Biochemist: What is the target, and where does the binder sit on it?

Structural biologist: It is an SRPBCC domain-containing protein from an Actinomycetes bacterium. The site spans several strands and the neighboring helices and loops, which a 70-residue minibinder meets with two helices. All structures and binding effects here are computed, not measured.

Biochemist: The target sequence is: MPEQAVEREILLPAPADEVWAALTDDDRLAAWFGAEARLELRPGGRATFHWPDGTTRNATVEVVEVERLLILRWFPFADDARGGRRRQPATTLRFLLQATPQGTRLRVTESAPTAHEALQEDHPPALEAGQGPSHSSGDPRASAAV

The starting binder is: EERRREIAREILKAYIELLEGFVEPMEREAKRLLERGNTREAEELREEVKSYRELFKNTKLYLARIEAAQ

Modelled complex:
Amino acid sequence: MPEQAVEREILLPAPADEVWAALTDDDRLAAWFGAEARLELRPGGRATFHWPDGTTRNATVEVVEVERLLILRWFPFADDARGGRRRQPATTLRFLLQATPQGTRLRVTESAPTAHEALQEDHPPALEAGQGPSHSSGDPRASAAV
Amino acid sequence: EERRREIAREILKAYIELLEGFVEPMEREAKRLLERGNTREAEELREEVKSYRELFKNTKLYLARIEAAQ
Repeated sequence: MPEQAVEREILLPAPADEVWAALTDDDRLAAWFGAEARLELRPGGRATFHWPDGTTRNATVEVVEVERLLILRWFPFADDARGGRRRQPATTLRFLLQATPQGTRLRVTESAPTAHEALQEDHPPALEAGQGPSHSSGDPRASAAV
Repeated sequence: EERRREIAREILKAYIELLEGFVEPMEREAKRLLERGNTREAEELREEVKSYRELFKNTKLYLARIEAAQ
């Protein structure tokens, strides 16, 4: 099993609160990720992403430290556009923000679970075991631009 | 608003680079598992790679659209 972590660091000429908003406001997150997004920004919260091709991916929010650290863990299962269950990577996505005099340093890391991390995947139980009942149209999606 | 779009673009580019860096090692490990006779684990990893490639495709198409709109 590869214990792989890939990291990118970018320097953004924006304060940490602006970078944090880009990662945590549903509309801002959708604007860079290219998907309709719903994020429950709290430990144990759910993150759901819907792409225009009907693909859905889900994650659990593991860590929230305002303007400093956001950690998501992707669920290993999602529904595809045809209603079938599809396996997806159960990786961890980490955003670390560090304020600097020139703006914000953002470190983005994606890492595979290890045997130890896999045993610690027991997040607070999601009462929604398994698949969601149906695709839901969210409230008004003003960001249908493109 | 211009800053918001630039922040979004830069984060997206970084995320695409993460996805690229992750897929190759997963493919390498799947080949290694097959060579060792761990066929079931190799197939499971190939399915995860396929899902990763779908995410990668979606994000790359989106980036191309927002760059063409500039």

Each step is compared with the baseline, the best design so far. How do you rate F22A+Y62F for binding?

Structural biologist: Neutral, by prediction, so the baseline stays. On the binder's first helix, F22 lies against target Q4, V6, T91 and E110 through A112, whereas alanine only grazes V6. On the second helix, F62 keeps the contacts with target A31 through G34 but lacks the hydroxyl that bonds to the A31 backbone. The contacts don't explain why these losses cost so little.

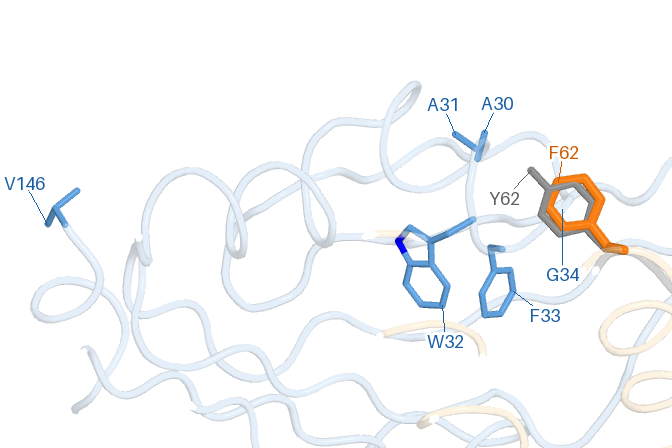
Y62F is shown with the old side chain in gray, the new one in orange, and target residues, including A31 through G34, in blue. The close-ups each come from a single predicted structure, whose polar contacts are dashed; some don't hold up in repeat predictions, and the text doesn't count them.

Biochemist: True or false: Y62N would favor binding.

Structural biologist: True, as modelled, and it joins the baseline. Asparagine gives up much of the ring's packing but stays against target G34 and hydrogen-bonds to the backbone of W32 as well as A31. Its small amide probably suits this exposed backbone. Binder S51 also gains a hydrogen bond to target R57.

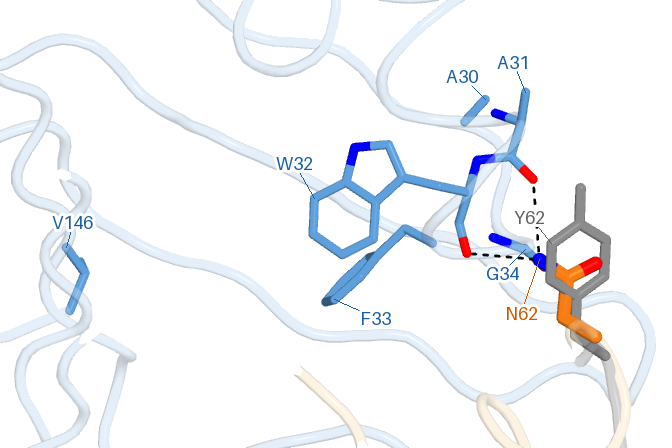
Y62N is shown beside target A31, W32, F33 and G34.

Biochemist: For F22Y+P25M, which way does binding move, if at all?

Structural biologist: Upward, in the prediction, and both swaps carry forward. Binder P25 has no stable contact, while methionine reaches target Q4, A5 and V6. Y22 keeps most of the phenylalanine's partners, though not A112. Added packing and the removal of a helix-straining proline are plausible reasons, but this step doesn't separate the swaps.

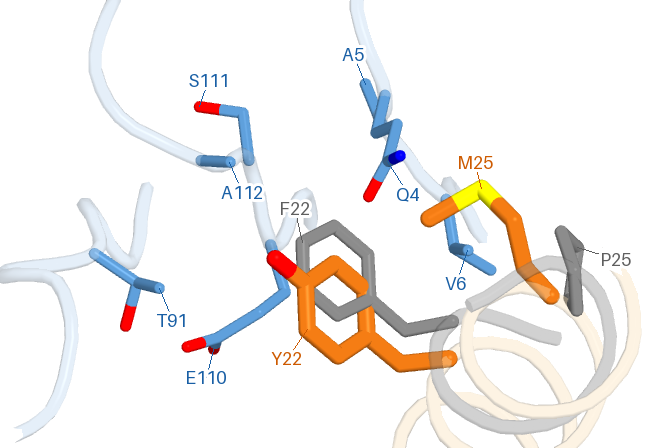
F22Y+P25M is shown with target Q4 through V6, T91 and E110 through A112.

Biochemist: Would Y22V+L55I be expected to raise or lower binding?

Structural biologist: Neither; predicted binding holds level, and neither swap is kept. V22 still meets target V6 and E110 but loses T91 and S111. On the second helix, I55 rests against target W51 and R57 just as leucine does. In this pairing, the ring at 22 seems dispensable.

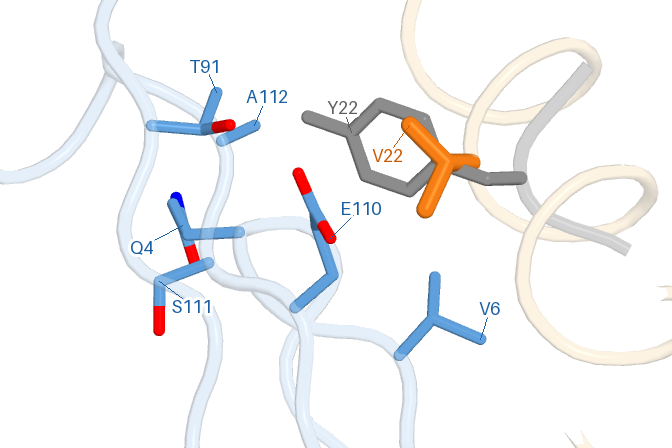
Y22V is shown with target V6, T91, E110 and S111.

Biochemist: If L55Y were the only difference from the baseline, would binding remain the same?

Structural biologist: Yes, it is expected to, so leucine stays. Tyrosine lies against the same target residues, W51 and R57. Elsewhere, binder M26 meets target P89, and binder S51 bonds to the backbone of target R87. The surface apparently accommodates a ring without rewarding it.

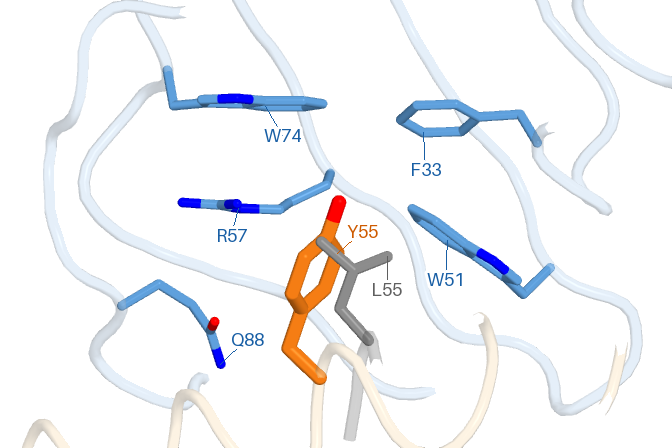
L55Y is shown near target F33, W51 and R57.

Biochemist: Would I regret ordering E47G+E48L, or welcome it?

Structural biologist: Neither, really; computed binding is about the same, and the baseline stands. On the second helix, E47 only brushes target R86, and glycine loses that touch. L48 contacts target P89 as the glutamate does. A salt bridge appears between binder R3 and target E18, with no net benefit. Neither replaced glutamate looks essential.

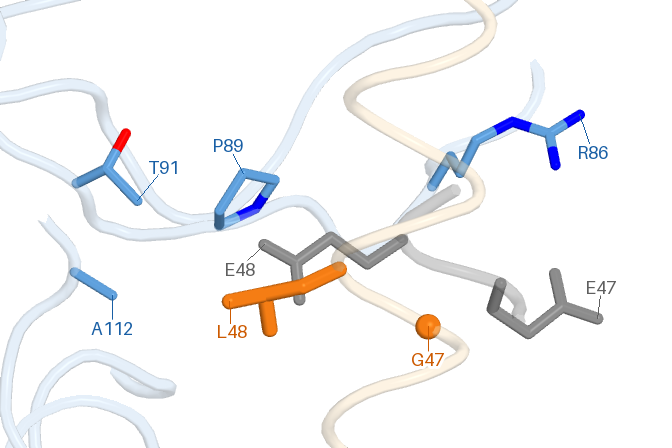
E47G+E48L is shown with target R86, P89, T91 and A112.

Biochemist: How do you rate L12F?

Structural biologist: Harmful, by prediction, so it is dropped. Binder L12, on the first helix, sits against target W32, and phenylalanine touches F33 as well. Despite that extra contact, the rigid ring may be too bulky to settle comfortably beside these aromatics.

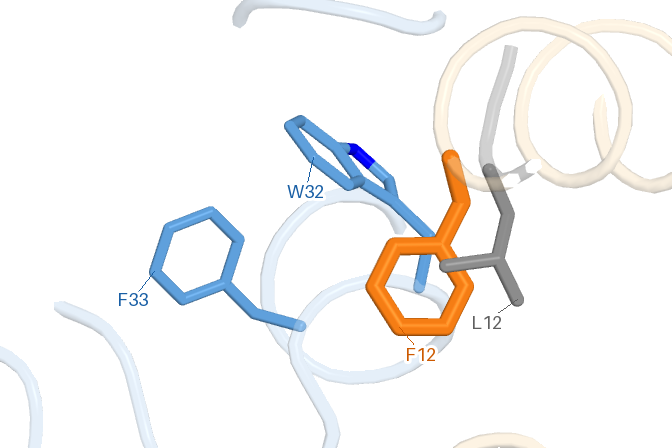
L12F is shown beside target W32 and F33.

Biochemist: True or false: G21M+N58Y would favor binding.

Structural biologist: False; modelled binding is essentially unaffected, and neither swap stays. On the first helix, M21 rests on target V6 and R8, which glycine hardly reaches. On the second, N58 already touches target W51 and hydrogen-bonds to D53; tyrosine keeps both and adds a bond to T55. The richer contacts don't account for the flat result.

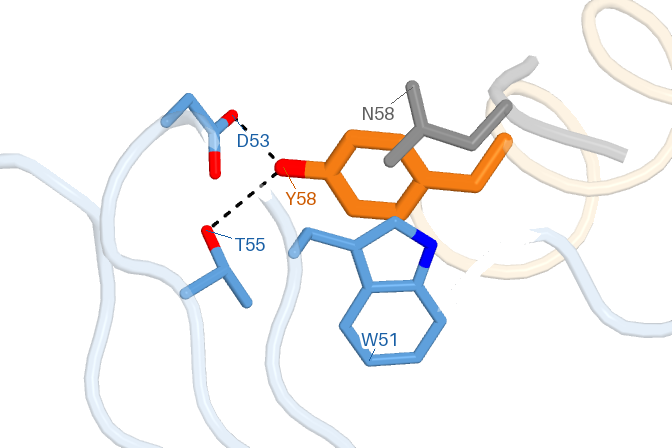
N58Y is shown with target W51, D53 and T55.

Biochemist: For T59M, what is the direction of any change?

Structural biologist: No change is predicted, so threonine remains. On the second helix, T59 skims target F33, and methionine makes fuller contact. Meanwhile binder A8 loses touch with target W32, so the gain and loss may cancel.

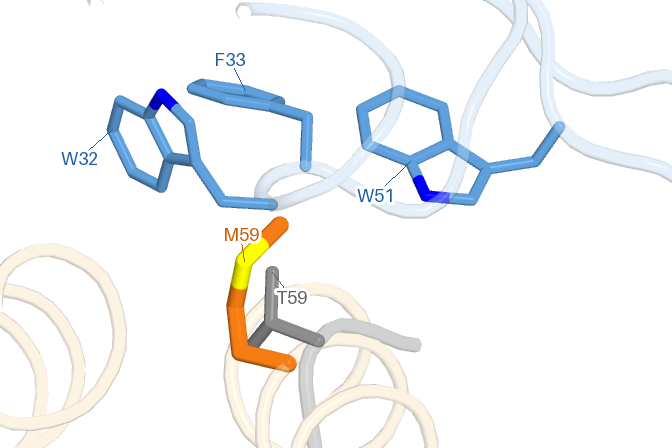
T59M is shown near target W32, F33 and W51.

Biochemist: Would M25I raise or lower binding?

Structural biologist: Neither, as computed, and M25 stays. Methionine stretches along target Q4, A5 and V6, while the shorter, branched isoleucine meets only Q4. That suggests methionine's full reach isn't needed.

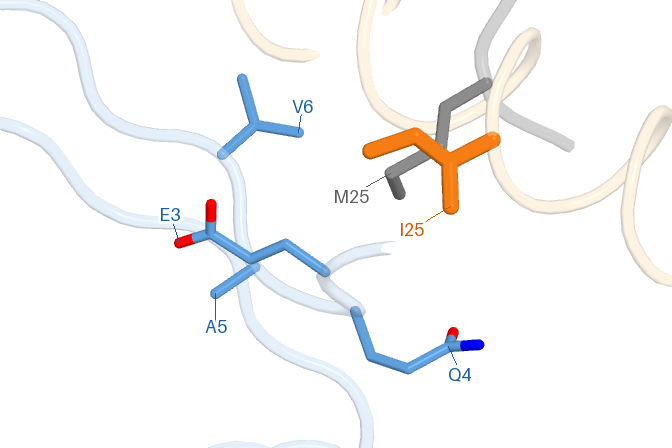
M25I is shown beside target E3 through V6.

Biochemist: With Y22F+S51M as the only difference, would binding remain the same?

Structural biologist: Yes, in the prediction, so the baseline holds. F22 keeps the tyrosine's neighbors and adds target A112. On the second helix, M51 trades serine's hydrogen bond to target R57 for contact with R86 and Q88. Neither hydroxyl seems critical, although opposing effects could be hidden.

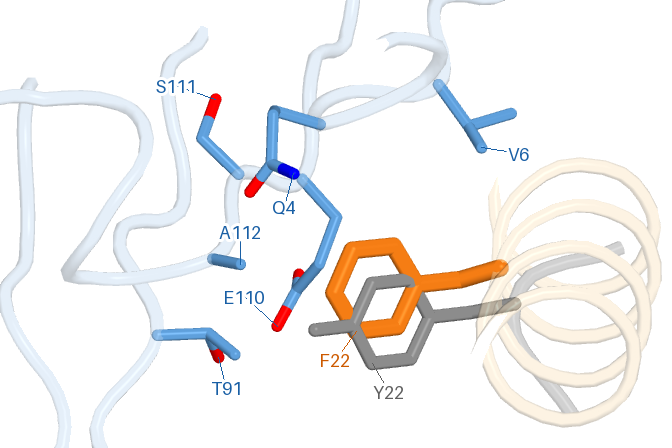
Y22F is shown with target V6, T91 and E110 through A112.

Biochemist: Would I regret ordering A14D+Y15M, or welcome it?

Structural biologist: Probably regret it; predicted binding gets far worse, and the pair is discarded. On the first helix, A14 sits against target I10. Aspartate gains a salt bridge to target R8 but puts a charge beside that hydrophobic isoleucine. Binder Y15 contacts target F33 and L93, whereas methionine meets W32, L93 and F95. Binder E10 also loses target L12, and binder L18 loses T109. Partly burying a charge, removing the ring, or both could be responsible.

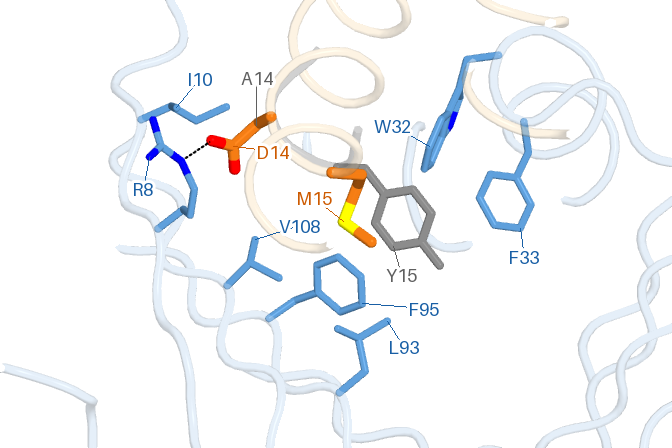
A14D+Y15M is shown with target R8, I10, W32, F33, L93 and F95.

Biochemist: How do you rate R4Y?

Structural biologist: Harmful, as modelled, so arginine stays. Near the start of the first helix, R4 lies against target R28 despite their like charges. Tyrosine removes that pairing, keeps the contact and adds target E18 and A21, which looks attractive. However, binder I11 loses target L12. A shift in the helix's seating might be the cost, but the contacts don't settle it.

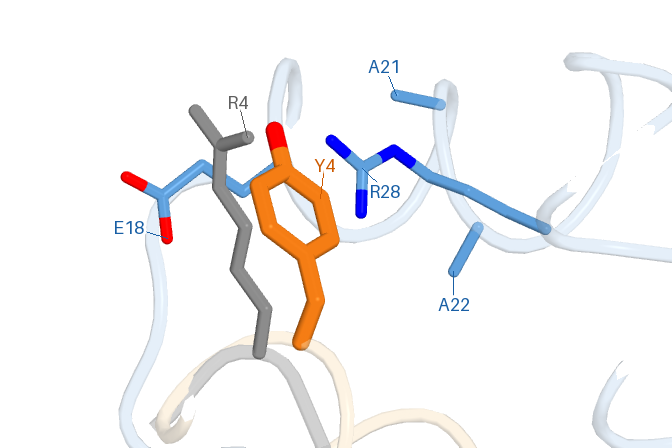
R4Y is shown near target E18, A21, A22 and R28.

Biochemist: True or false: N58K would favor binding.

Structural biologist: True, by prediction, and it enters the baseline. Lysine keeps the contact with target W51, reaches T55 and replaces the hydrogen bond to D53 with a salt bridge. Binder Y52 also picks up target T91. Since uncharged tyrosine, paired with G21M, reaches the same residues without benefit, the complementary charge is the likely advantage.

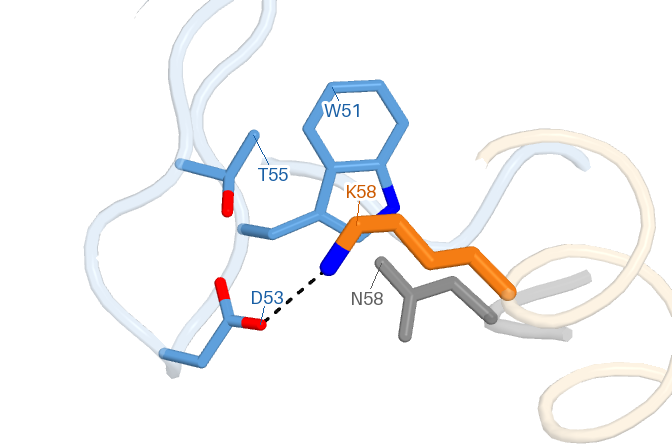
N58K is shown with target W51, D53 and T55.

Biochemist: For E41S, which way does binding move, if at all?

Structural biologist: It is expected to stay level, and the swap isn't kept. Neither side chain at this second-helix position makes lasting contact with the target. Binder E48 gains target R87 and Q88, and binder L55 gains F33, to no evident effect.

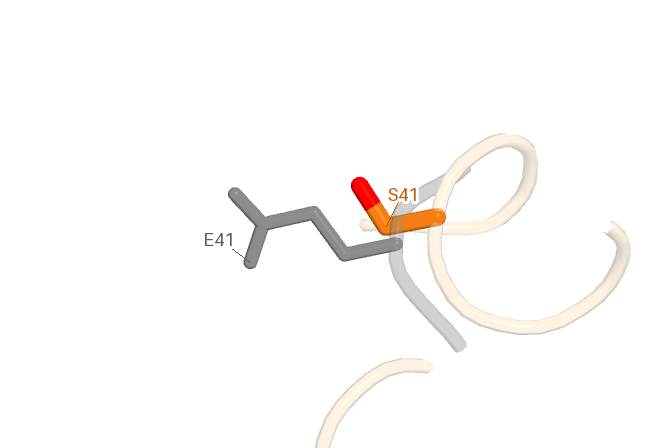
E41S is shown with no target residue close enough to draw.

Biochemist: Would E10D+L18N raise or lower binding?

Structural biologist: Neither, as computed, so the baseline is unchanged. Both sit on the first helix, where D10 touches target L12 as glutamate does. Binder L18 spans target V6 through R8 and V108 through E110. Asparagine covers less but hydrogen-bonds to the backbone of E7 and V108, while binder M25 loses V6. Those bonds may compensate for the lost packing.

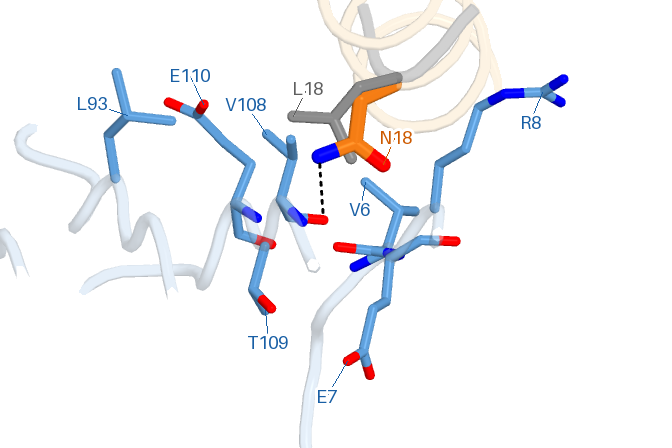
L18N is shown with target V6 through R8 and V108 through E110.

Biochemist: With L12A+E29N as the only difference, would binding remain the same?

Structural biologist: No, it is predicted to increase, and both swaps carry forward. Alanine still touches target W32, with less bulk than leucine. Farther along the first helix, E29 only grazes target P2 and Q4, while asparagine settles against P2 and bonds to the E3 backbone. Binder R28 gains a salt bridge to target E3, although some contacts fade, including binder S51's bond to target R57. Less crowding at W32 or less negative charge near E3 could help; neither swap is tested alone.

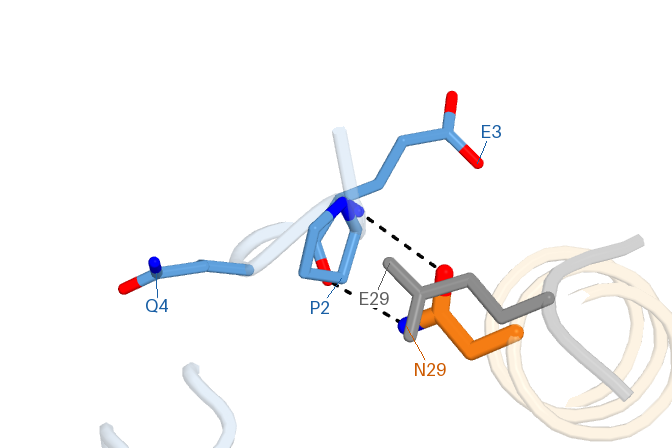
E29N is shown beside target P2, E3 and Q4.

Biochemist: Which design is best overall?

Structural biologist: The one carrying L12A+F22Y+P25M+E29N+N58K+Y62N. Its predicted binding is far better than the starting binder's, and its interface is modelled with confidence.

Its sequence is: EERRREIAREIAKAYIELLEGYVEMMERNAKRLLERGNTREAEELREEVKSYRELFKKTKLNLARIEAAQ

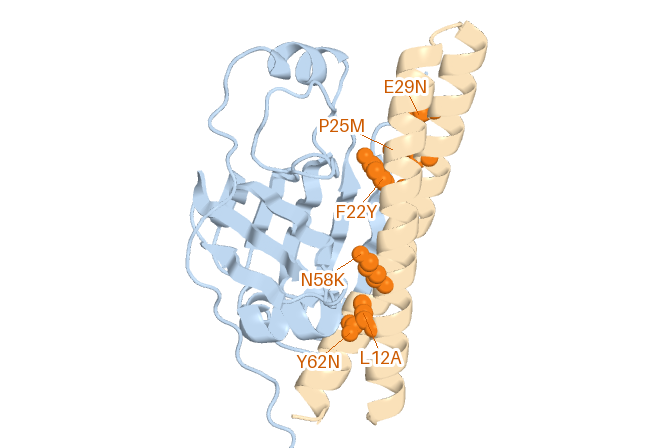
The whole final complex is shown with the target in pale blue, the binder in pale orange, and side chains that differ from the start as orange spheres.

Biochemist: So what does this target want from a binder?

Structural biologist: The predictions favor a largely hydrophobic face on the first helix. Binder I11 meets target L12, L23, W32 and L106; binder A14 meets I10; Y15 meets W32, F33 and L93; and L18 lies across the strands. Binder Y22 and M25 extend that face, though both positions tolerate smaller or branched replacements in the variants tried. A small residue at binder position 12, together with a neutral amide at 29 beside the target's N-terminus, is also favored.

On the second helix, the predictions favor well-matched polar groups: a positive charge at 58 for target D53, and a small amide at 62 for the backbone of A31 and W32. Binder Y52 hydrogen-bonds to target R57, T91 and E110, while position 55 accepts leucine, isoleucine or tyrosine against W51.

They disfavor phenylalanine at binder position 12, tyrosine at 4 and, most strongly, aspartate at 14 combined with methionine at 15. Bulk added just to touch more of the target is a poor bet, since several such swaps gain contacts without improving predicted binding.